# Fitting a nanobody to the redox protein fmp46

How can a nanobody grip a surface where charged, polar and aromatic groups sit side by side? Burying a hydrophobic group can pay, but a polar group stripped of water needs a new partner, and the loops must fit around both. Here that problem is posed by the mitochondrial redox protein fmp46 from leotiomyceta, possibly a single domain of it.

Target sequence: MFRAGKTLDVITLFHRPSVQASVRAQTVLRQAAAQASQSATEDQASDHSHQNATVTRTDPFDLEVTEAPPTPDQLRSIFEYVGSGRAGELVKGAASESDALRKVKEDGGLFIRPVTVDWNEGRAVIGDNDSEILKLLKMDKKSEAGP

Starting nanobody: QVQLVESGGGLVQAGGSLRLSCAASGRTDSINVMGWFRQAQGKEREFVATIVSAINYIYYTNSVKGRFTISRDDATNTVYLQMNSLKPEDTAIYYCAAARFLRLRLVQRPDFYDYWGQGTQVTVSS

The predicted pose of the binder on its target:
């Protein structure tokens, strides 16, 4: 009886304008968001599968760019997305996830940017690697290849 | 460590309105997702609406779009469900739910939510 509704795809960039890598990530994401919007208006096929086969993005996404640090629960979610043992890659000087949560609450500047987060699929990319960002969005060259 | 308390249910005639409230207490700064589910007699619990204040995300199941409005008072950690143009099909126990993690793909699934209220009965007579 559960009725599947359309899920809004929200992508957040945790941004710091003074960091060149973060500016590069923002540019890639803005271009990807524009491209996804254009592709969605041309595609009427419904998405009825989430299998691990070659799934391509068929829907636009909302890009949120924020300079605010993640909330504690957002940060817990990001840790879940990237996997255990990566707290130090996300928060400067953090020895553990508990330590990272405490540090960011005290000083949001310790959260390392850029970080791109897909809240729908539960994925995140640390840094400005274009290929990894596009892969996160399911918009890498395989997915966008022409005829 | 989070408690959710619903209120505002009752009996109303078709076409009428009710406003449900869900007050959250305890470690409420750890809540990132709040939503409403409902369960009619003899049916499975179904998703109604969700709100994620941090990213201004609101989503409704199709059968309530345009009739129901979810909102949140951040100062009091209270979520509301304004239900207008009520139909007998809306009769159910309405549950407030809250989750710690942001996983928007999962917000329609009951097993995603960490905390649940006791429920409040809404009965819509014809």
């Amino acid at each position: 009886m559960f009725r599947a509704g359309k899920t809004l795809d929200v992508i957040t960039l945790f941004h710091r304008p003074s960091v060149q890598a973060s500016v590069r990530a923002q540019t890639v994401l803005r271009q990807a968001a524009a491209q996804a919007s254009q592709s969605a208006t041309e595609d009427q096929a419904s998405d009825h599968s989430h299998q691990n086969a070659t799934v391509t993005r068929t829907d636009p996404f909302d890009l949120e760019v924020t300079e605010a640090p993640p909330t504690p629960d957002q940060l817990r979610s990001i840790f879940e997305y990237v996997g255990s043992g990566r707290a130090g890659e996300l928060v400067k000087g953090a020895a553990s996830e508990s330590d990272a949560l405490r540090k960011v609450k005290e000083d949001g500047g310790l959260f390392i940017r850029p970080v791109t987060v897909d809240w729908n699929e539960g994925r995140a990319v640390i840094g400005d690697n274009d290929s990894e960002i596009l892969k996160l969005l399911k918009m890498d060259k395989k997915s966008e290849a022409g005829p | 460590q989070v408690q959710l308390v619903e209120s505002g249910g009752g009996l109303v005639q078709a076409g009428g309105s009710l406003r449900l409230s869900c007050a959250a207490s305890g470690r409420t700064d750890s809540i990132n997702v709040m939503g409403w589910f409902r369960q009619a007699q003899g049916k499975e619990r179904e998703f109604v609406a969700t709100i994620v204040s941090a990213i201004n995300y609101i989503y409704y199941t199709n059968s309530v779009k345009g009739r129901f409005t979810i909102s949140r008072d951040d100062a009091t950690n209270t979520v509301y469900l304004q239900m207008n143009s009520l139909k007998p099909e809306d009769t159910a126990i309405y549950y407030c739910a809250a989750a710690r993690f942001l996983r928007l793909r999962l917000v329609q699934r009951p097993d995603f939510y960490d905390y649940w209220g006791q429920g409040t009965q809404v009965t819509v007579s014809s």

Every structure and outcome here comes from computation, not from a binding experiment. Residues are numbered sequentially along each chain, not by an antibody scheme. Each round mutates the incumbent, the best nanobody so far, which at first is the starting design and has no reliable modelled placement on the target.

## Round 1

What does L104E do in CDR3? Predicted affinity is lower, so L104 stays. The mutation trades a hydrophobic side chain for a charged one, but neither version docks convincingly, so no contact can be blamed.

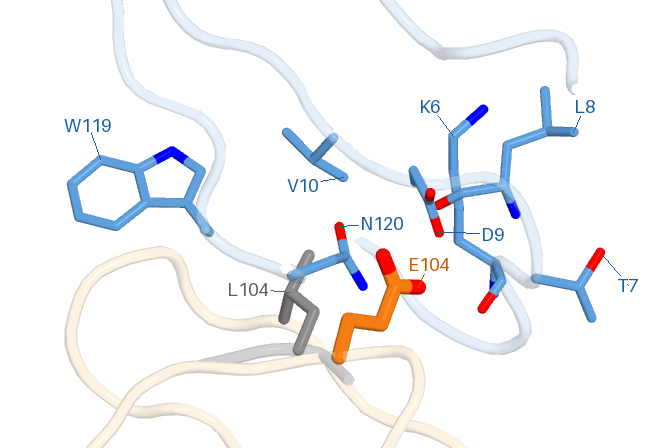
L104E near target L8, V10, W119 and N120, with the old side chain gray, the new one orange and target residues blue. Here and below, any dashes link polar atoms that lie close in one sampled model; some don't hold up in repeat predictions, and the text doesn't count them.

## Round 2

How does L102W, also in CDR3, compare? It scores below the incumbent and is dropped. Tryptophan adds a large, rigid ring, but placement remains uncertain, leaving the reason open.

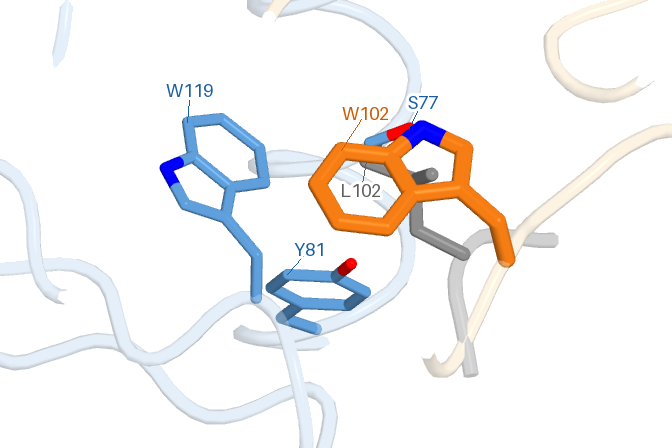
L102W with target S77, Y81 and W119, the old binder overlaid on the new pose.

## Round 3

What follows from I31S in CDR1? Predicted affinity is much higher, and this design becomes the incumbent. The nanobody now has a credible placement, in which S31 only grazes target D73. So light a contact hardly explains the gain. Possibly the small polar residue suits this acidic neighbour, or lets the loop settle differently.

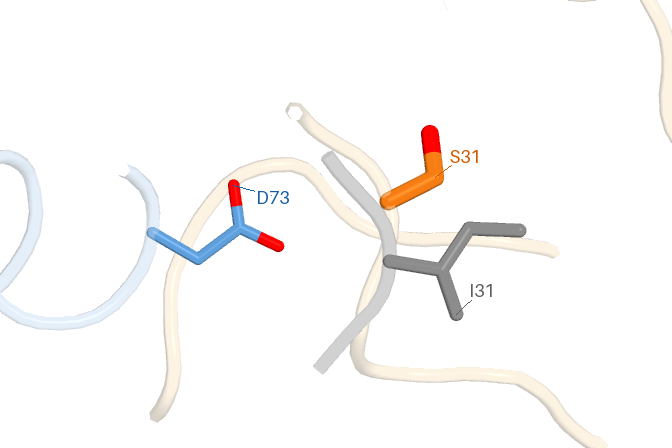
I31S beside target D73.

## Round 4

How does F101W fare in CDR3? It comes out behind in the prediction, so F101 remains. Phenylalanine rests against target R76 and E80, and tryptophan keeps those neighbours while also reaching S77. The contacts do not explain the loss, but touching more of the target is evidently no guarantee of a gain.

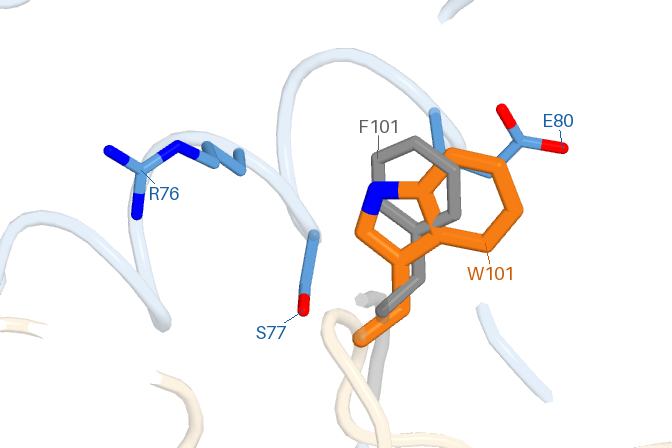
F101W with target R76, S77 and E80.

## Round 5

What is the effect of I58F in CDR2? Predicted affinity is essentially unchanged, and I58 stays. Neither side chain makes lasting contact with the target in this pose, so the ring probably has nothing to work against.

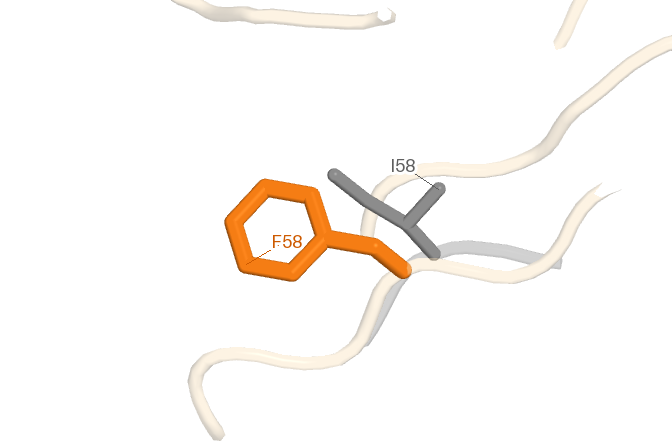
I58F, with no target residue near enough to draw.

## Round 6

What happens with R103P in CDR3? It is predicted to weaken binding greatly and is discarded. Arginine lies against target E121 and G122 and hydrogen-bonds to the E121 backbone, whereas the proline variant has no dependable pose. Proline restricts the backbone and lacks an amide hydrogen, so the damage may come from reshaping the loop.

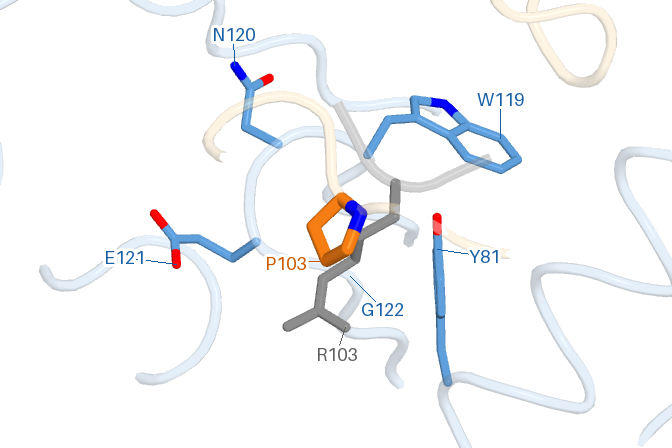
R103P near target Y81, W119, N120, E121 and G122.

## Round 7

How does Y57N + L102F + R105L, spanning CDR2 and CDR3, perform? It scores far below the incumbent, and all three mutations are dropped. The trio leaves no trustworthy pose.

Beforehand, Y57 only brushes target T7. L102 nestles against target D73, S77 and W119, with its backbone hydrogen-bonded to S77 and Y81. R105 forms salt bridges with target D9 and E121, lies against N120 and E121, and pairs backbones with N120. Leucine cannot replace those salt bridges, and phenylalanine might crowd position 102, but no single mutation can be assigned the loss.

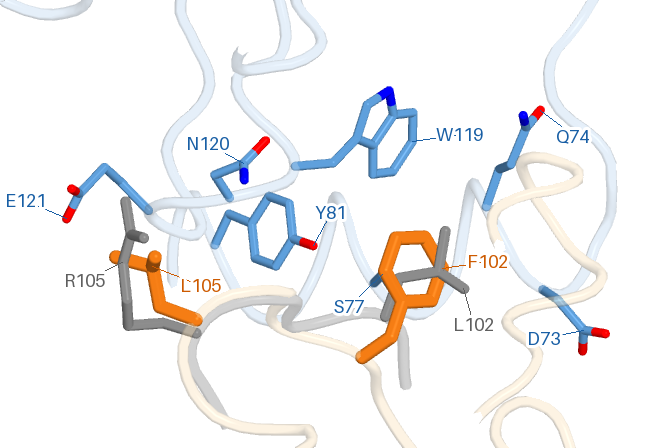
L102F + R105L with target D73, S77, Y81, W119, N120 and E121.

## Round 8

What does Y59N change in CDR2? The prediction is about level, so Y59 is retained. A glancing contact with target T7 gives way to an equally faint one with G5. The ring seems to contribute little in this pose.

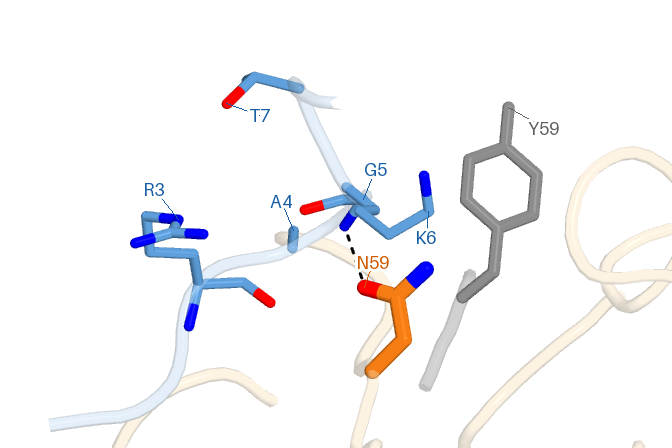
Y59N along target R3 through T7.

## Round 9

Where does I55H leave CDR2? It roughly ties with the incumbent in the prediction and is not adopted. Isoleucine leans on target W119, and histidine does so while adding a hydrogen bond to it. Elsewhere, binder Y59 settles against target T7 and binder L102 against Q74. The cost of taking a polar ring out of water may offset these additions.

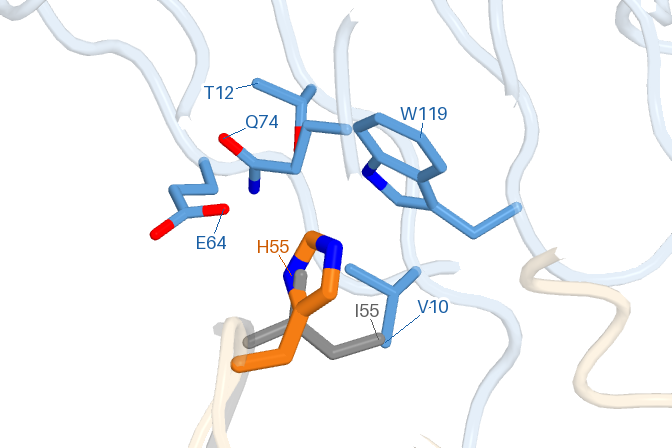
I55H with target V10, Q74 and W119.

## Round 10

What comes of D29F in CDR1? Predicted affinity hardly moves, and D29 stays. Aspartate skims target P72, D73, R76 and K105, while phenylalanine finds no persistent partner. This position appears to lie at the fringe of the interface.

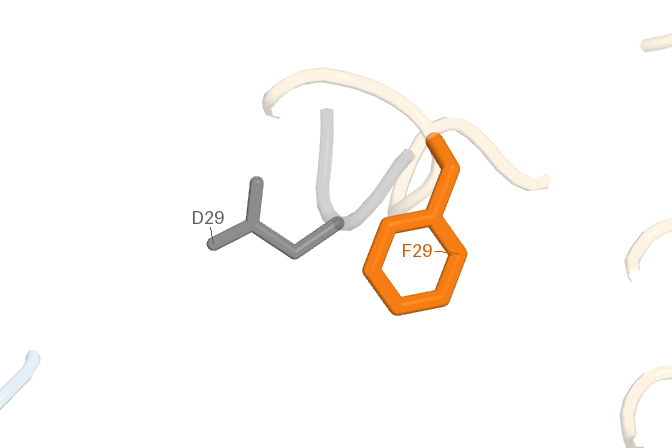
D29F, with the old binder overlaid on the new pose and no target residue near enough to draw.

## Round 11

How does R103F compare in CDR3? It scores about the same as the incumbent, which keeps R103. The ring gives up arginine's hydrogen bond and packing with target E121, keeps G122, and meets E80 and Y81. Binder A54 also loses touch with target Q74.

New packing may balance what is lost. Since the positive charge is dispensable, the result in round 6 more likely reflects proline's effect on the backbone.

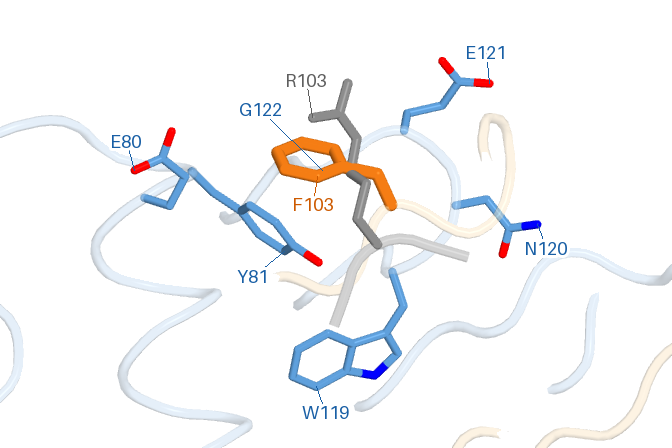
R103F with target E80, Y81, E121 and G122.

## Round 12

What does R105Y do in CDR3? Predicted affinity holds steady, and the mutation is not carried forward. The salt bridges to target D9 and E121 disappear, but tyrosine hydrogen-bonds to D9. It also preserves the packing on N120 and E121 and the backbone pairing with N120. A large side chain able to donate a hydrogen bond may be sufficient here, even without a charge.

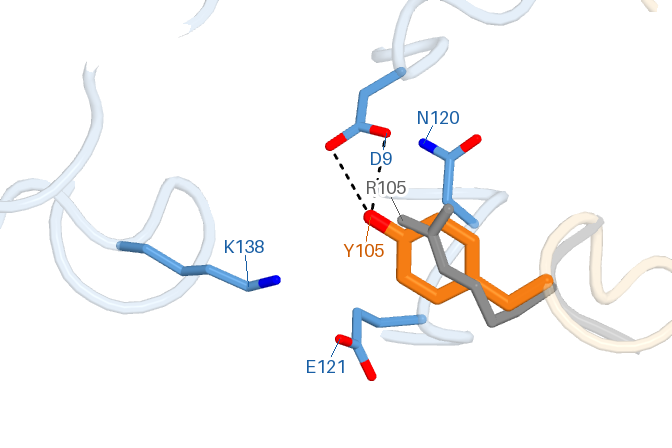
R105Y with target D9, N120 and E121.

## Round 13

What is the result of L104F in CDR3? It is predicted to weaken binding, so leucine stays. L104 fits against target V10, W119 and N120 and shares a backbone hydrogen bond with W119. Phenylalanine keeps that bond and the N120 contact but loses the packing on V10 and W119, while binder A54 parts from target Q74.

Together with L104E, this suggests that the spot wants both hydrophobicity and the right shape, which branched leucine supplies better than a flat ring.

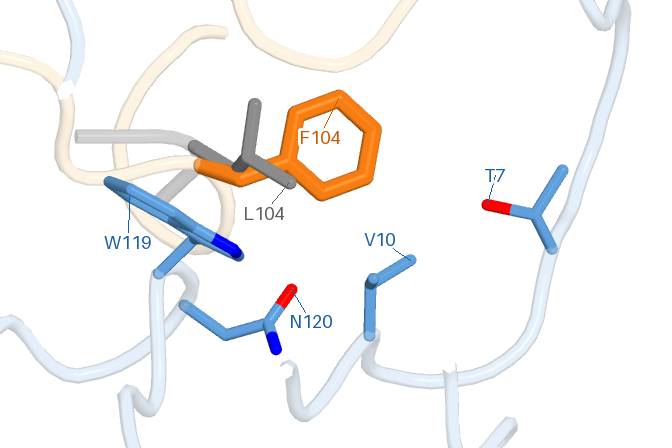
L104F with target V10, W119 and N120.

## Round 14

How does A54M fare in CDR2? It comes out ahead in the prediction and becomes the incumbent. Alanine touches only target Q74. Methionine lies against both D73 and Q74, and its backbone gains a hydrogen bond to Q74, although binder R103 no longer packs on target E121. The long, flexible side chain probably covers helix surface that alanine cannot reach.

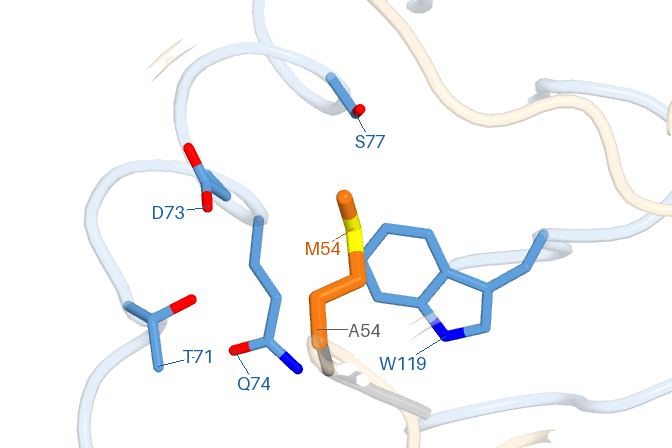
A54M with target D73, Q74, S77 and W119.

## Round 15

What does F101W + L102M + L106G do in CDR3? The combination scores far above the incumbent and replaces it.

Where F101 rests on target R76 and E80, W101 hydrogen-bonds to S77 and packs against W119. M102 keeps leucine's backbone hydrogen bond to target Y81 but gives up the one to S77 and the packing on W119. Position 106 has no lasting target contact as either leucine or glycine.

Beyond CDR3, binder Y57 now lies against target R3 and G5 and hydrogen-bonds to the T7 backbone. In CDR1, D29 loses packing and a salt bridge with target R76, and N32 leaves target D73.

F101W alone lowers predicted affinity in round 4, before A54M, so its effect may depend on its surroundings. Perhaps methionine makes room near W119 while glycine loosens the loop, but none of the three can be credited individually.

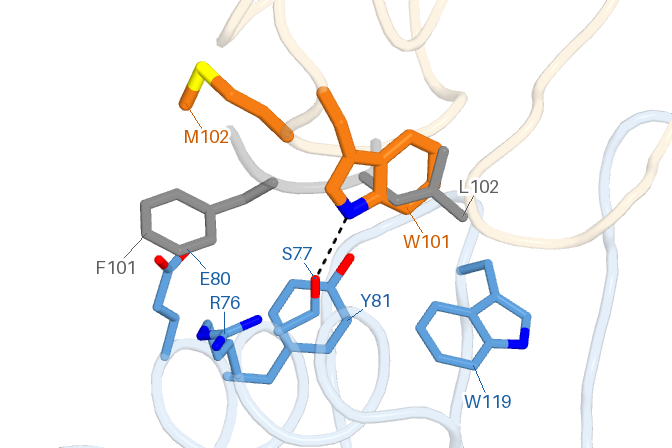
F101W + L102M with target R76, S77, E80, Y81 and W119.

## What the target wants from a binder

The best design overall carries I31S + A54M + F101W + L102M + L106G. It has a confidently modelled interface and a predicted affinity far above that of the start.

Final nanobody: QVQLVESGGGLVQAGGSLRLSCAASGRTDSSNVMGWFRQAQGKEREFVATIVSMINYIYYTNSVKGRFTISRDDATNTVYLQMNSLKPEDTAIYYCAAARWMRLRGVQRPDFYDYWGQGTQVTVSS

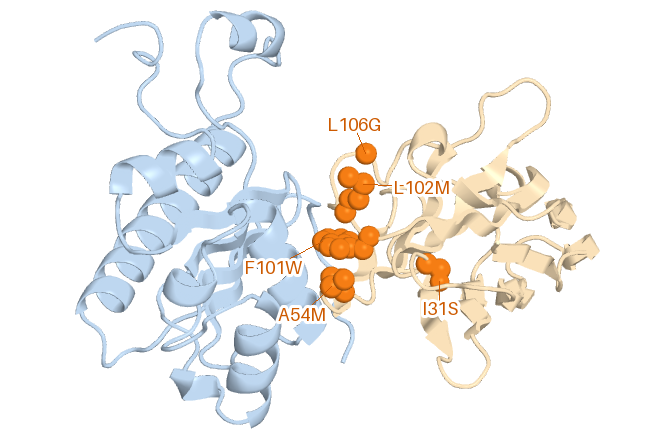
The final complex, with the target pale blue, the binder pale orange and side chains that differ from the start as orange spheres.

The predictions favor an interface carried by CDR2 and CDR3. In CDR2, N56 through Y59 follow the target's N-terminal loop, with backbone hydrogen bonds from N56 to target R3 and from I58 to R3 and G5. Y57 offers a ring and a hydroxyl, packing on target V10 and hydrogen-bonding to D62. Binder I51, S53 and I58 gather around target F2. The neutral results at 58 and 59 predate this arrangement and may not hold within it.

Target W119 is a hub for hydrophobic packing by binder I55, W101 and L104, though histidine also serves at 55. The predictions favor leucine at 104, which joins binder V107 and Q108 against target L8. Along the target helix, they favor methionine over alanine at 54, and W101 in company with M102 and G106. At 105, arginine or tyrosine suits the target's acidic residues while the backbone pairs with N120. At 31, small polar serine is preferred to isoleucine.

The predictions argue against proline at 103, glutamate or phenylalanine at 104, tryptophan introduced alone at 101 or 102, and the combination Y57N + L102F + R105L.